# Substitutions in a minibinder against an XRE-family transcriptional regulator

The binder covered a largely helical surface of its target, a Rhizomicrobium transcriptional regulator with an XRE-family HTH domain. Nonpolar side chains lined the middle of this surface, and charged ones bordered it. All structures and binding changes described here were predicted by computation, not measured.

Target sequence: MNSTQKNENTMKSAQGSGSSTDRRKRSRVLDAEVGQSIRQHRKSAKMTLQGLADRLGIAYQQVQKYETGVNRVGAGRLMEIAEILNIPVSSFFETGHDPEGHSDGEAVLMGRQLLTTFMKIKDPQKRKSALTYIRTLAESE

Starting sequence of the 91-residue binder: SNREKIRQLFEVAYALQIIWFALLLGMEISVEEIVSIPMGFVKKYKGNEALVNILNRLIGEVRRSGGDKDEIQLHLFRAAKRILREVRKLS

Predicted starting complex, target first:
């Protein structure tokens, strides 16, 4: 009977521990929660995985990876998804489907405009200036 | 009034979303810069107990994150969602 049990599999099983694995698990929690929000809104729009993939110009498996959090969704891609689903990007922060949502209030409209305007800023220095201004809004008179 | 509290909740929720997107865009923002915004709102809106509780929780969570960008984004994402949930309770 061959007793050479030292093989590559032992090293592979030992790779499941360590700080890099823990960081990946924390990253996956964030990406999974963002992905779940994408899935909820896609389903609310009655759009299939293939339908969204076609509109994005990517493979169906890539959309699936976004929705499960295996692949992180970048800011530009998230804006494209919001556009395709015809929702404001702020919708990804809302829990569950809310057909009677609080969309008509003055504060909601102003907040959506502020977020949308911020996302249109492409110059890194102007983005930083906008964040400094947001800090000023938090200050008491 | 509930109308003023709702206005405050929306203002803060959108501010947190802007920080969240700034981090997603890859902007370099220190822990103290991130924390300074909810700290300011805690002082500004001290009469809004639900909002203050959510923001104090967020401040602690961000400070304990050790500068981990993904962990900070998770806390911001969840805090914004909690605030919007409070709006629904008052509506």
């Amino acid at each position: 009977m061959n007793s050479t049990q030292k093989n590559e599999n032992t090293m592979k099983s030992a790779q499941g521990s360590g700080s890099s694995t823990d960081r990946r698990k924390r990253s996956r929690v964030l990406d999974a929660e963002v992905g779940q929000s994408i899935r909820q809104h896609r389903k609310s729009a009655k759009m299939t995985l293939q339908g969204l993939a076609d509109r994005l110009g990517i493979a169906y498996q890539q959309v699936q990876k976004y929705e499960t959090g295996v692949n992180r969704v970048g800011a530009g891609r998230l804006m494209e998804i919001a556009e395709i689903l015809n929702i404001p990007v702020s919708s990804f922060f809302e829990t569950g489907h809310d057909p009677e949502g609080h969309s008509d209030g003055e504060a909601v409209l102003m907040g959506r405009q502020l977020l949308t305007t911020f996302m249109k800023i492409k110059d890194p220095q102007k983005r930083k200036s906008a964040l400094t201004y947001i800090r000023t809004l938090a200050e008491s008179e | 009034s509930n109308r003023e509290k709702i206005r405050q909740l929306f203002e803060v929720a959108y501010a947190l979303q802007i920080i969240w997107f700034a981090l997603l865009l890859g902007m370099e923002i220190s822990v103290e810069e991130i924390v300074s915004i909810p700290m300011g709102f805690v002082k500004k809106y001290k009469g809004n107990e639900a909002l203050v509780n959510i923001l104090n929780r967020l401040i602690g969570e961000v400070r304990r994150s050790g500068g981990d960008k993904d962990e900070i984004q998770l806390h911001l994402f969840r805090a914004a969602k909690r605030i919007l949930r409070e709006v629904r309770k008052l509506s």

Every substitution was made in the binder. Each variant was built on, and compared with, the incumbent, the best design up to that point.

## Helix 1 and its neighbours

The first variant combined p.Leu24Phe and p.Phe41Leu. Leu24 had rested on target Gly74 and Ala75, and Phe41 on target Leu137 and Ala138. Modeling suggested that the binder lost much of its affinity. No reliable bound arrangement emerged, so crowding at position 24 and underfilling at 41 remained only possibilities.

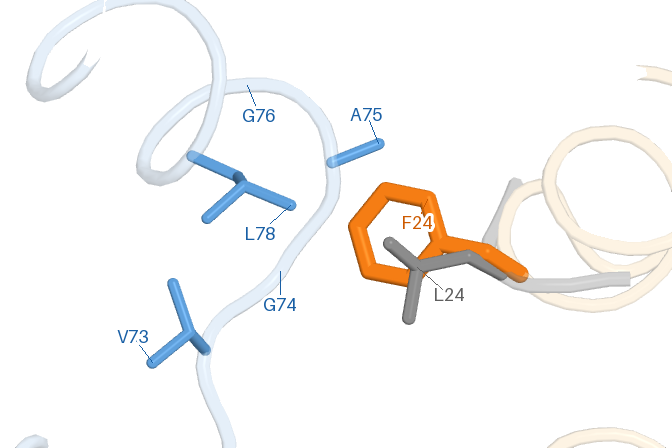
p.Leu24Phe overlaid on the incumbent's pose near target Gly74 and Ala75, with the old side chain gray, the new one orange and target residues blue. Dashes in these pictures mark polar contacts in a single prediction; the text counts only contacts that most of the models share.

Next, p.Leu25Ile changed a residue lying against target Ala75 and Arg127, while p.Arg78Glu reversed a charge paired with target Glu33. The pair was predicted to make binding far worse. Ile25 kept only Arg127, Glu78 had no stable partner, and the binder shifted, pulling its Phe21 off target Leu78 and Phe93. Repulsion from Glu33 may have contributed.

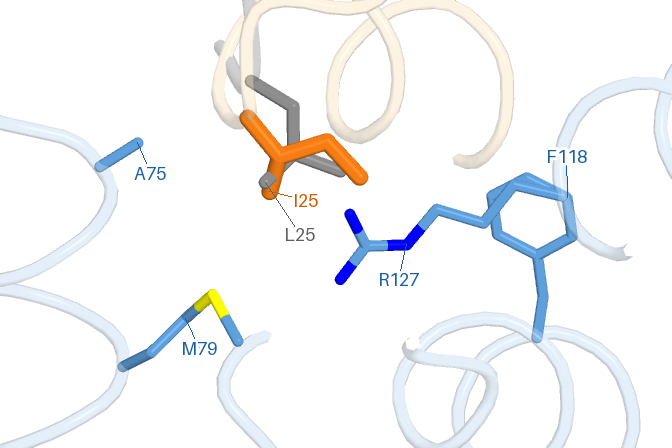
p.Leu25Ile beside target Ala75 and Arg127.

The substitutions p.Phe21Ile and p.Ile37Phe followed. Phe21 had nestled among target Leu78, Val89, Phe93, Leu115 and Met119, and Ile37 against target Arg135. In predicted binding, this variant was far inferior to the incumbent. Ile21 reached only target Phe118 and Met119, while Phe37 added target Leu131 and Ile134. The smaller side chain at 21 probably left the central pocket underfilled.

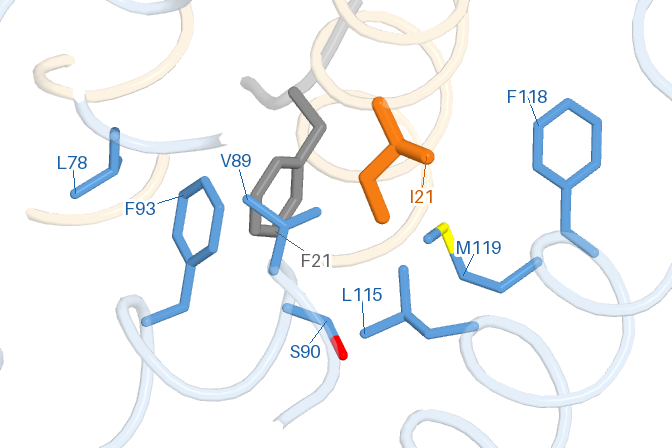
p.Phe21Ile among target Leu78, Val89, Phe93, Leu115 and Met119.

## The flanks of the interface

Another variant carried p.Ser36Asp and p.Gln73Arg. Ser36 had grazed target Arg135, and Gln73 had leaned on target Leu30. The modeled binder retained about the same affinity, and the incumbent stayed. Asp36 found no lasting partner. Arg73 kept Leu30, presumably through its aliphatic stem, despite lying near the like charge of target Arg72.

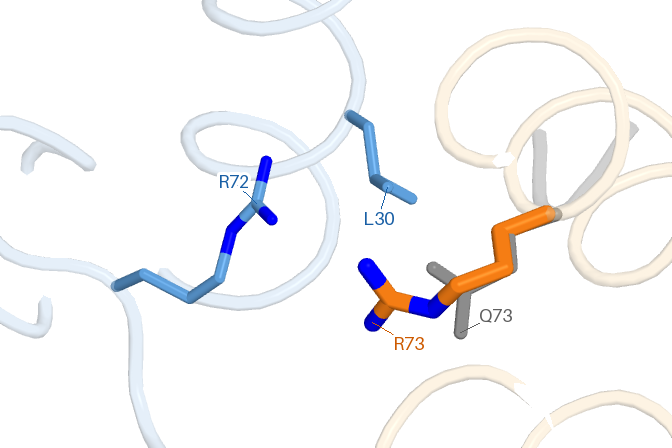
p.Gln73Arg near target Leu30 and Arg72.

In the pairing of p.Phe10Gln with p.Arg88Pro, Phe10 had contacted target His102 and Val108, while Arg88 had hydrogen-bonded to target Thr95 and formed a salt bridge with target Asp98. These substitutions were expected to weaken binding. Gln10 kept only Val108, and Pro88 held no target residue. Proline could also have disturbed the end of helix 4.

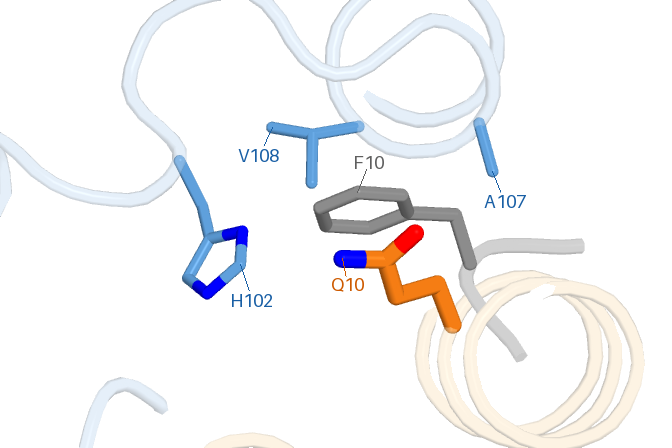
p.Phe10Gln near target His102 and Val108.

The substitution p.Ile29Met, in a loop touching target Leu131, accompanied p.Ala80Gly, opposite target Phe93. Computed binding fell far below the incumbent's. Met29 preserved the Leu131 contact, but Gly80 lost Phe93. Glycine was the likelier cause, since it removed a packing methyl group and tends to destabilize helices.

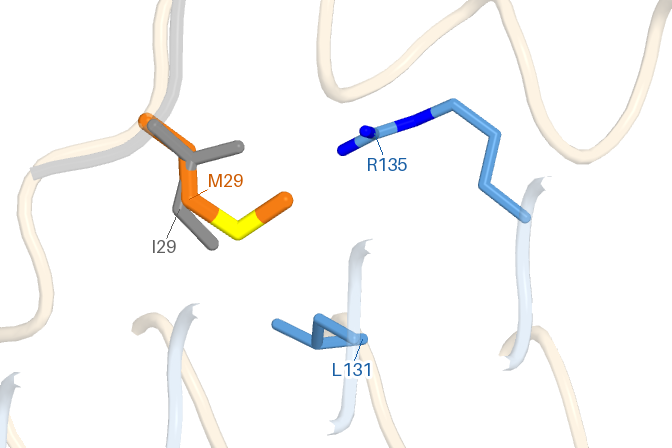
p.Ile29Met beside target Leu131 and Arg135.

In helix 2, p.Ile37Gln replaced the residue against target Arg135, and p.Lys44Ile replaced a hydrogen-bond donor to the backbone of target Leu137. Modeling indicated a large loss of affinity. The complex could not be placed with confidence. Isoleucine's side chain could not have supplied that bond, although the more polar residue at 37 may also have mattered.

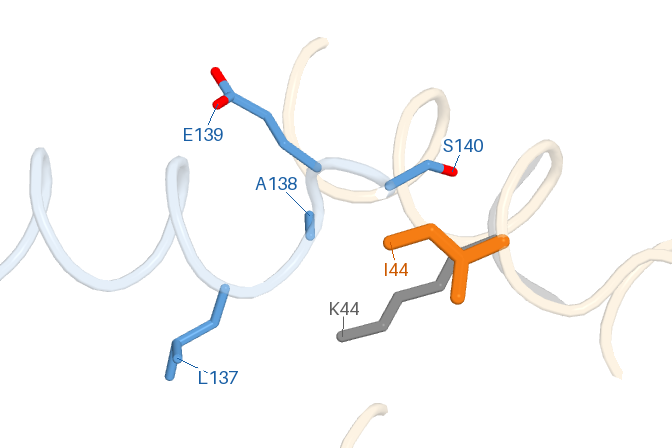
p.Lys44Ile overlaid on the incumbent's pose near target Leu137 and Ala138.

## The faces of helices 1 and 4

The substitutions p.Phe10Asn and p.Gln17Arg altered Phe10, beside target His102 and Val108, and Gln17, against target Ser90, Phe93 and Leu115. Together they were predicted to make binding much worse. No dependable pose was obtained, but a long, charged arginine plausibly suited the mostly nonpolar surroundings of position 17 poorly.

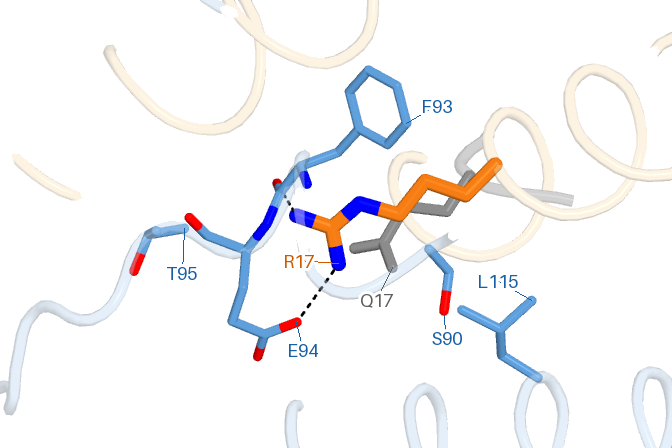
p.Gln17Arg near target Ser90, Phe93 and Leu115.

With p.Leu25Glu and p.Arg85Leu, the residues replaced were Leu25, on target Ala75 and Arg127, and Arg85, which only brushed target Thr95. The variant was presumably inferior to the incumbent in modeled binding. Glu25 kept Ala75 and formed a salt bridge with Arg127, while Leu85 made no persistent contact. The ion pair may not have repaid the cost of partly burying a carboxylate.

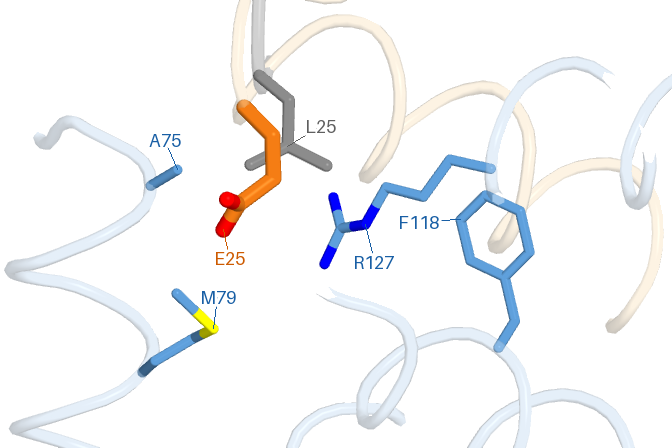
p.Leu25Glu beside target Ala75 and Arg127.

The substitution p.Tyr14Leu was then combined with p.Ala80Gly. Tyr14 had spanned target Ser90, Gly111, Arg112 and Leu115, and Ala80 had met target Phe93. Modeling suggested a steep drop in affinity, with no trustworthy binding geometry. Leucine lacked a broad ring to lie over Gly111, but Gly80 had already featured in one large loss, so the effects could not be separated.

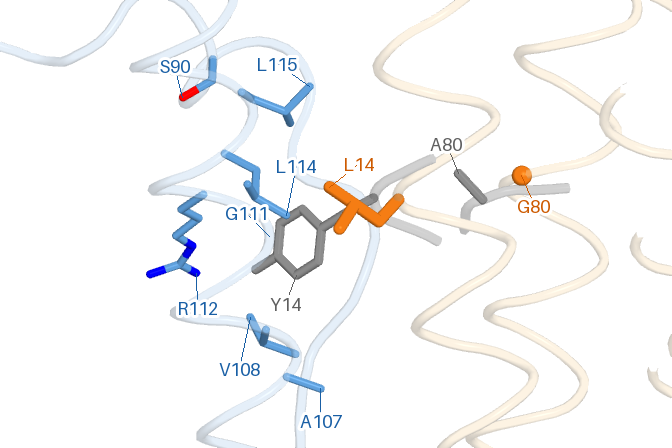
The p.Tyr14Leu, p.Ala80Gly variant, shown around target Ser90, Gly111, Arg112 and Leu115.

The pair p.Ile37Val and p.Arg85Lys shortened the residue on target Arg135 and the one skimming target Thr95. Predicted binding was essentially no different, and neither was kept. Val37 still met Arg135, now joined by binder Glu33, while Lys85 had no regular partner. A smaller branched, nonpolar residue apparently sufficed at 37.

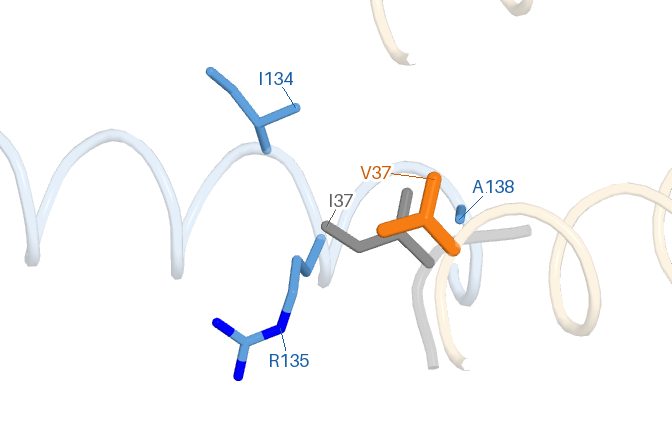
p.Ile37Val beside target Ile134, Arg135 and Ala138.

The next variant joined p.Phe10Lys, facing target His102 and Val108, with p.Ala80Ile, facing target Phe93. Its computed binding was inferior to the incumbent's. Lys10 retained only Val108, Ile80 still met Phe93, and binder Arg88 lost its hydrogen bond to target Thr95. Isoleucine may have been too bulky, though the contacts did not settle the cause.

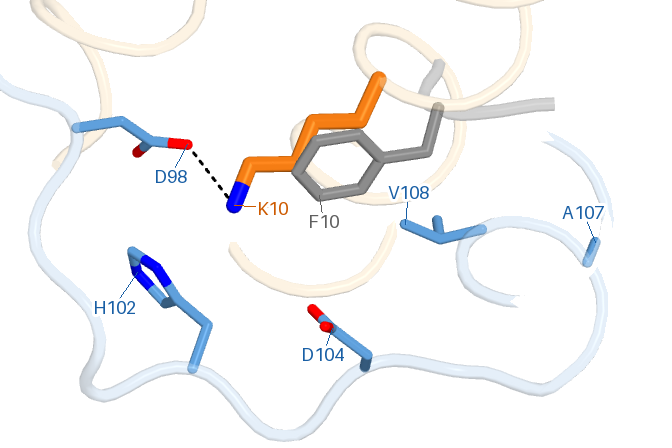
p.Phe10Lys near target His102, Asp104 and Val108.

The substitutions p.Ile18Leu and p.Leu84Trp came next. Ile18 had sat among target Leu114, Leu115, Phe118 and Ile134, and Leu84 against target Phe93 and Glu94. The modeled binder lost affinity. Leu18 exchanged Ile134 for target Leu131, and Trp84 gained no new partner. Contacts with target Gly74, Ser90 and Thr95 lapsed elsewhere, suggesting that the new shapes unsettled the fit.

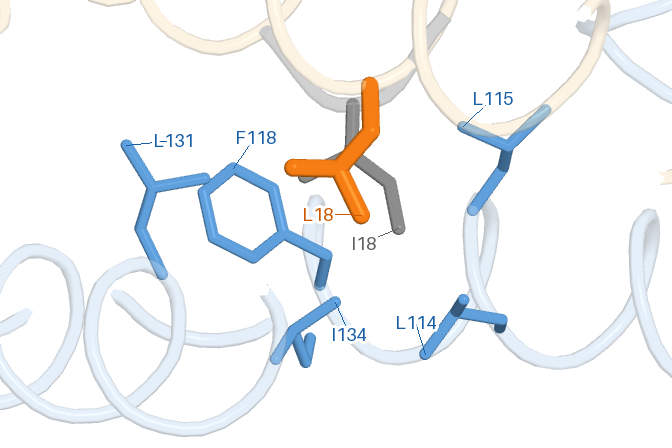
p.Ile18Leu among target Leu114, Leu115, Phe118, Leu131 and Ile134.

Another variant paired p.Phe10Asn, opposite target His102 and Val108, with p.Gln17Ile, opposite target Ser90, Phe93 and Leu115. It was predicted to bind better and became the incumbent. Asn10 touched target Ala107 and Val108, Ile17 lay against Phe93 and Leu115, and binder Tyr14 gained a hydrogen bond to Ser90. The earlier Asn10 variant differed only in having Arg17, so isoleucine was strongly favored over arginine there, probably for its nonpolar fit. Neither substitution's share of the gain over the start was isolated.

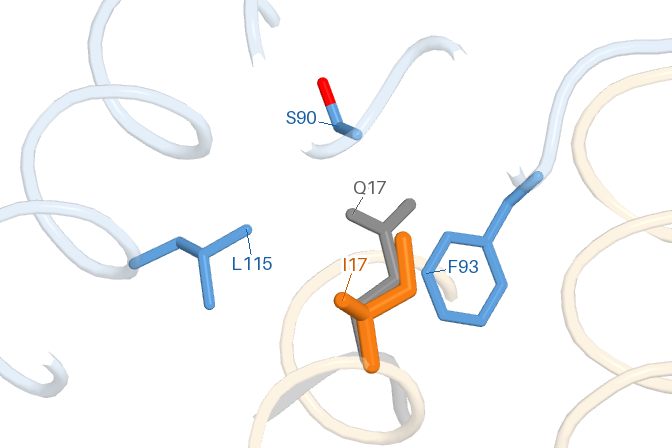
p.Gln17Ile beside target Ser90, Phe93 and Leu115.

## The polar rim and helix 4

On this background, p.Lys43Arg changed a residue in marginal contact with target Ser140, and p.Asp68Asn neutralized one salt-bridged to target Arg23 and Arg26. Expected binding was inferior to the incumbent's. Arg43 had no stable contact, Asn68 merely grazed those arginines and target Met11, and binder Glu33 lost a salt bridge to target Lys128. Removing the charge at 68 was the likelier cause.

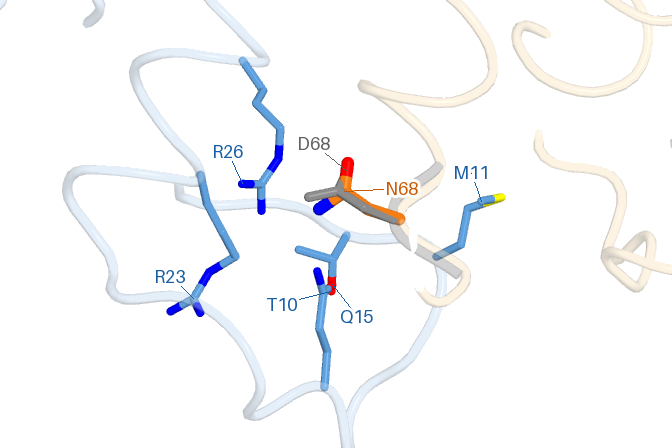
p.Asp68Asn near target Met11, Arg23 and Arg26.

The substitution p.Lys69Ala, at a position without a regular target partner, accompanied p.Leu84Asn, whose leucine lay on target Phe93. Modeling suggested a gain in affinity, and both were carried forward. Ala69 remained unengaged, while Asn84 hydrogen-bonded to the backbone of target Glu94. Binder Tyr14 and Ile17 also reached target Thr95. A small amide plausibly suited this loop, although an indirect contribution from Ala69 could not be excluded.

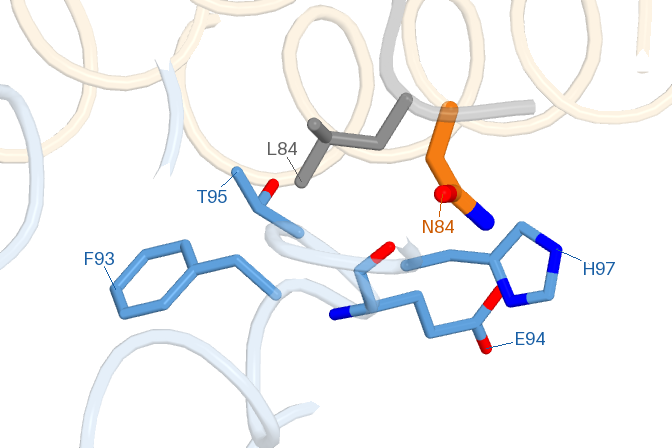
p.Leu84Asn beside target Phe93, Glu94 and Thr95.

In the pair p.Met27Gln and p.Phe77Tyr, Met27 had contacted target Arg127, Lys128 and Leu131, and Phe77 target Glu33, Val34 and Phe93. Predicted binding was about unchanged, and the incumbent stood. Gln27 and Tyr77 hydrogen-bonded to the backbones of target Pro124 and Phe92, respectively. Lost packing on target Leu131 and Leu137 may have offset these bonds.

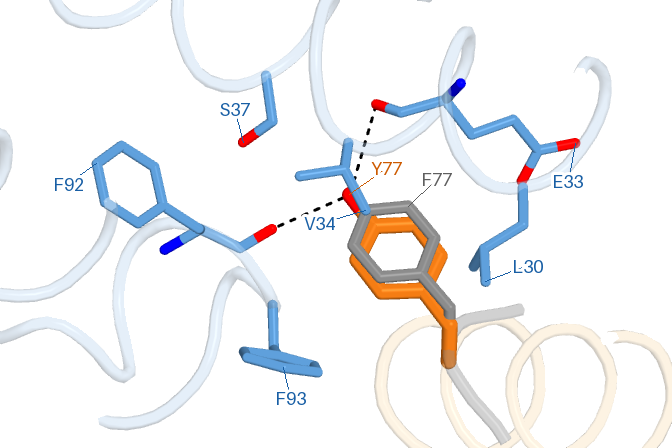
p.Phe77Tyr among target Leu30, Glu33, Val34, Phe92 and Phe93.

## The interface as a whole

The best design carried p.Phe10Asn, p.Gln17Ile, p.Lys69Ala and p.Leu84Asn. It was predicted to bind far better than the start, with a confidently modeled interface.

Final sequence: SNREKIRQLNEVAYALIIIWFALLLGMEISVEEIVSIPMGFVKKYKGNEALVNILNRLIGEVRRSGGDADEIQLHLFRAAKRINREVRKLS

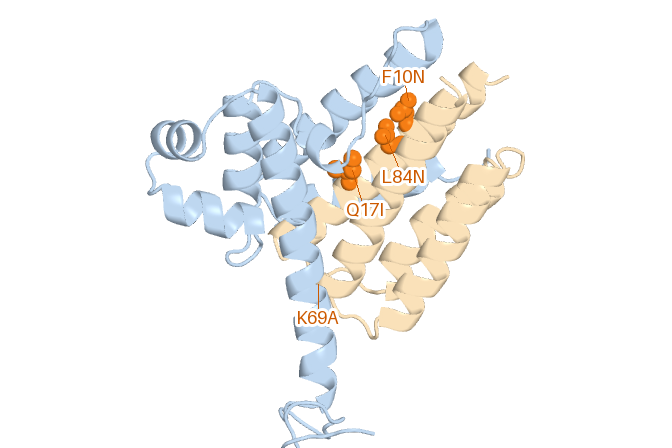
The final complex, with the target pale blue, the binder pale orange and the side chains that differ from the start as orange spheres.

Because substitutions came in pairs, most positional preferences were inferences. The predictions favored a nonpolar core on binder helix 1, with aromatic Tyr14, Trp20 and Phe21 and aliphatic Ile17, Ile18, Leu24 and Leu25 covering the surface around target Ala75, Leu78, Phe93, Leu115 and Phe118. On the binder's flanks, they favored isoleucine or valine at 37, Phe41, an aromatic ring at 77 and a small alanine at 80.

At the rim, they favored complementary polar groups: binder Asp68, Asp70 and Glu71 near target arginines, Arg78 opposite target Glu33, and Lys44 and Asn84 donating hydrogen bonds to the target backbone. Position 10 did not require a ring. Variants that put charge at 17 or 25, shrank the aromatics at 14, 21 or 41, removed or reversed the charge at 68 or 78, or introduced glycine or proline into helix 4 were all predicted to bind worse.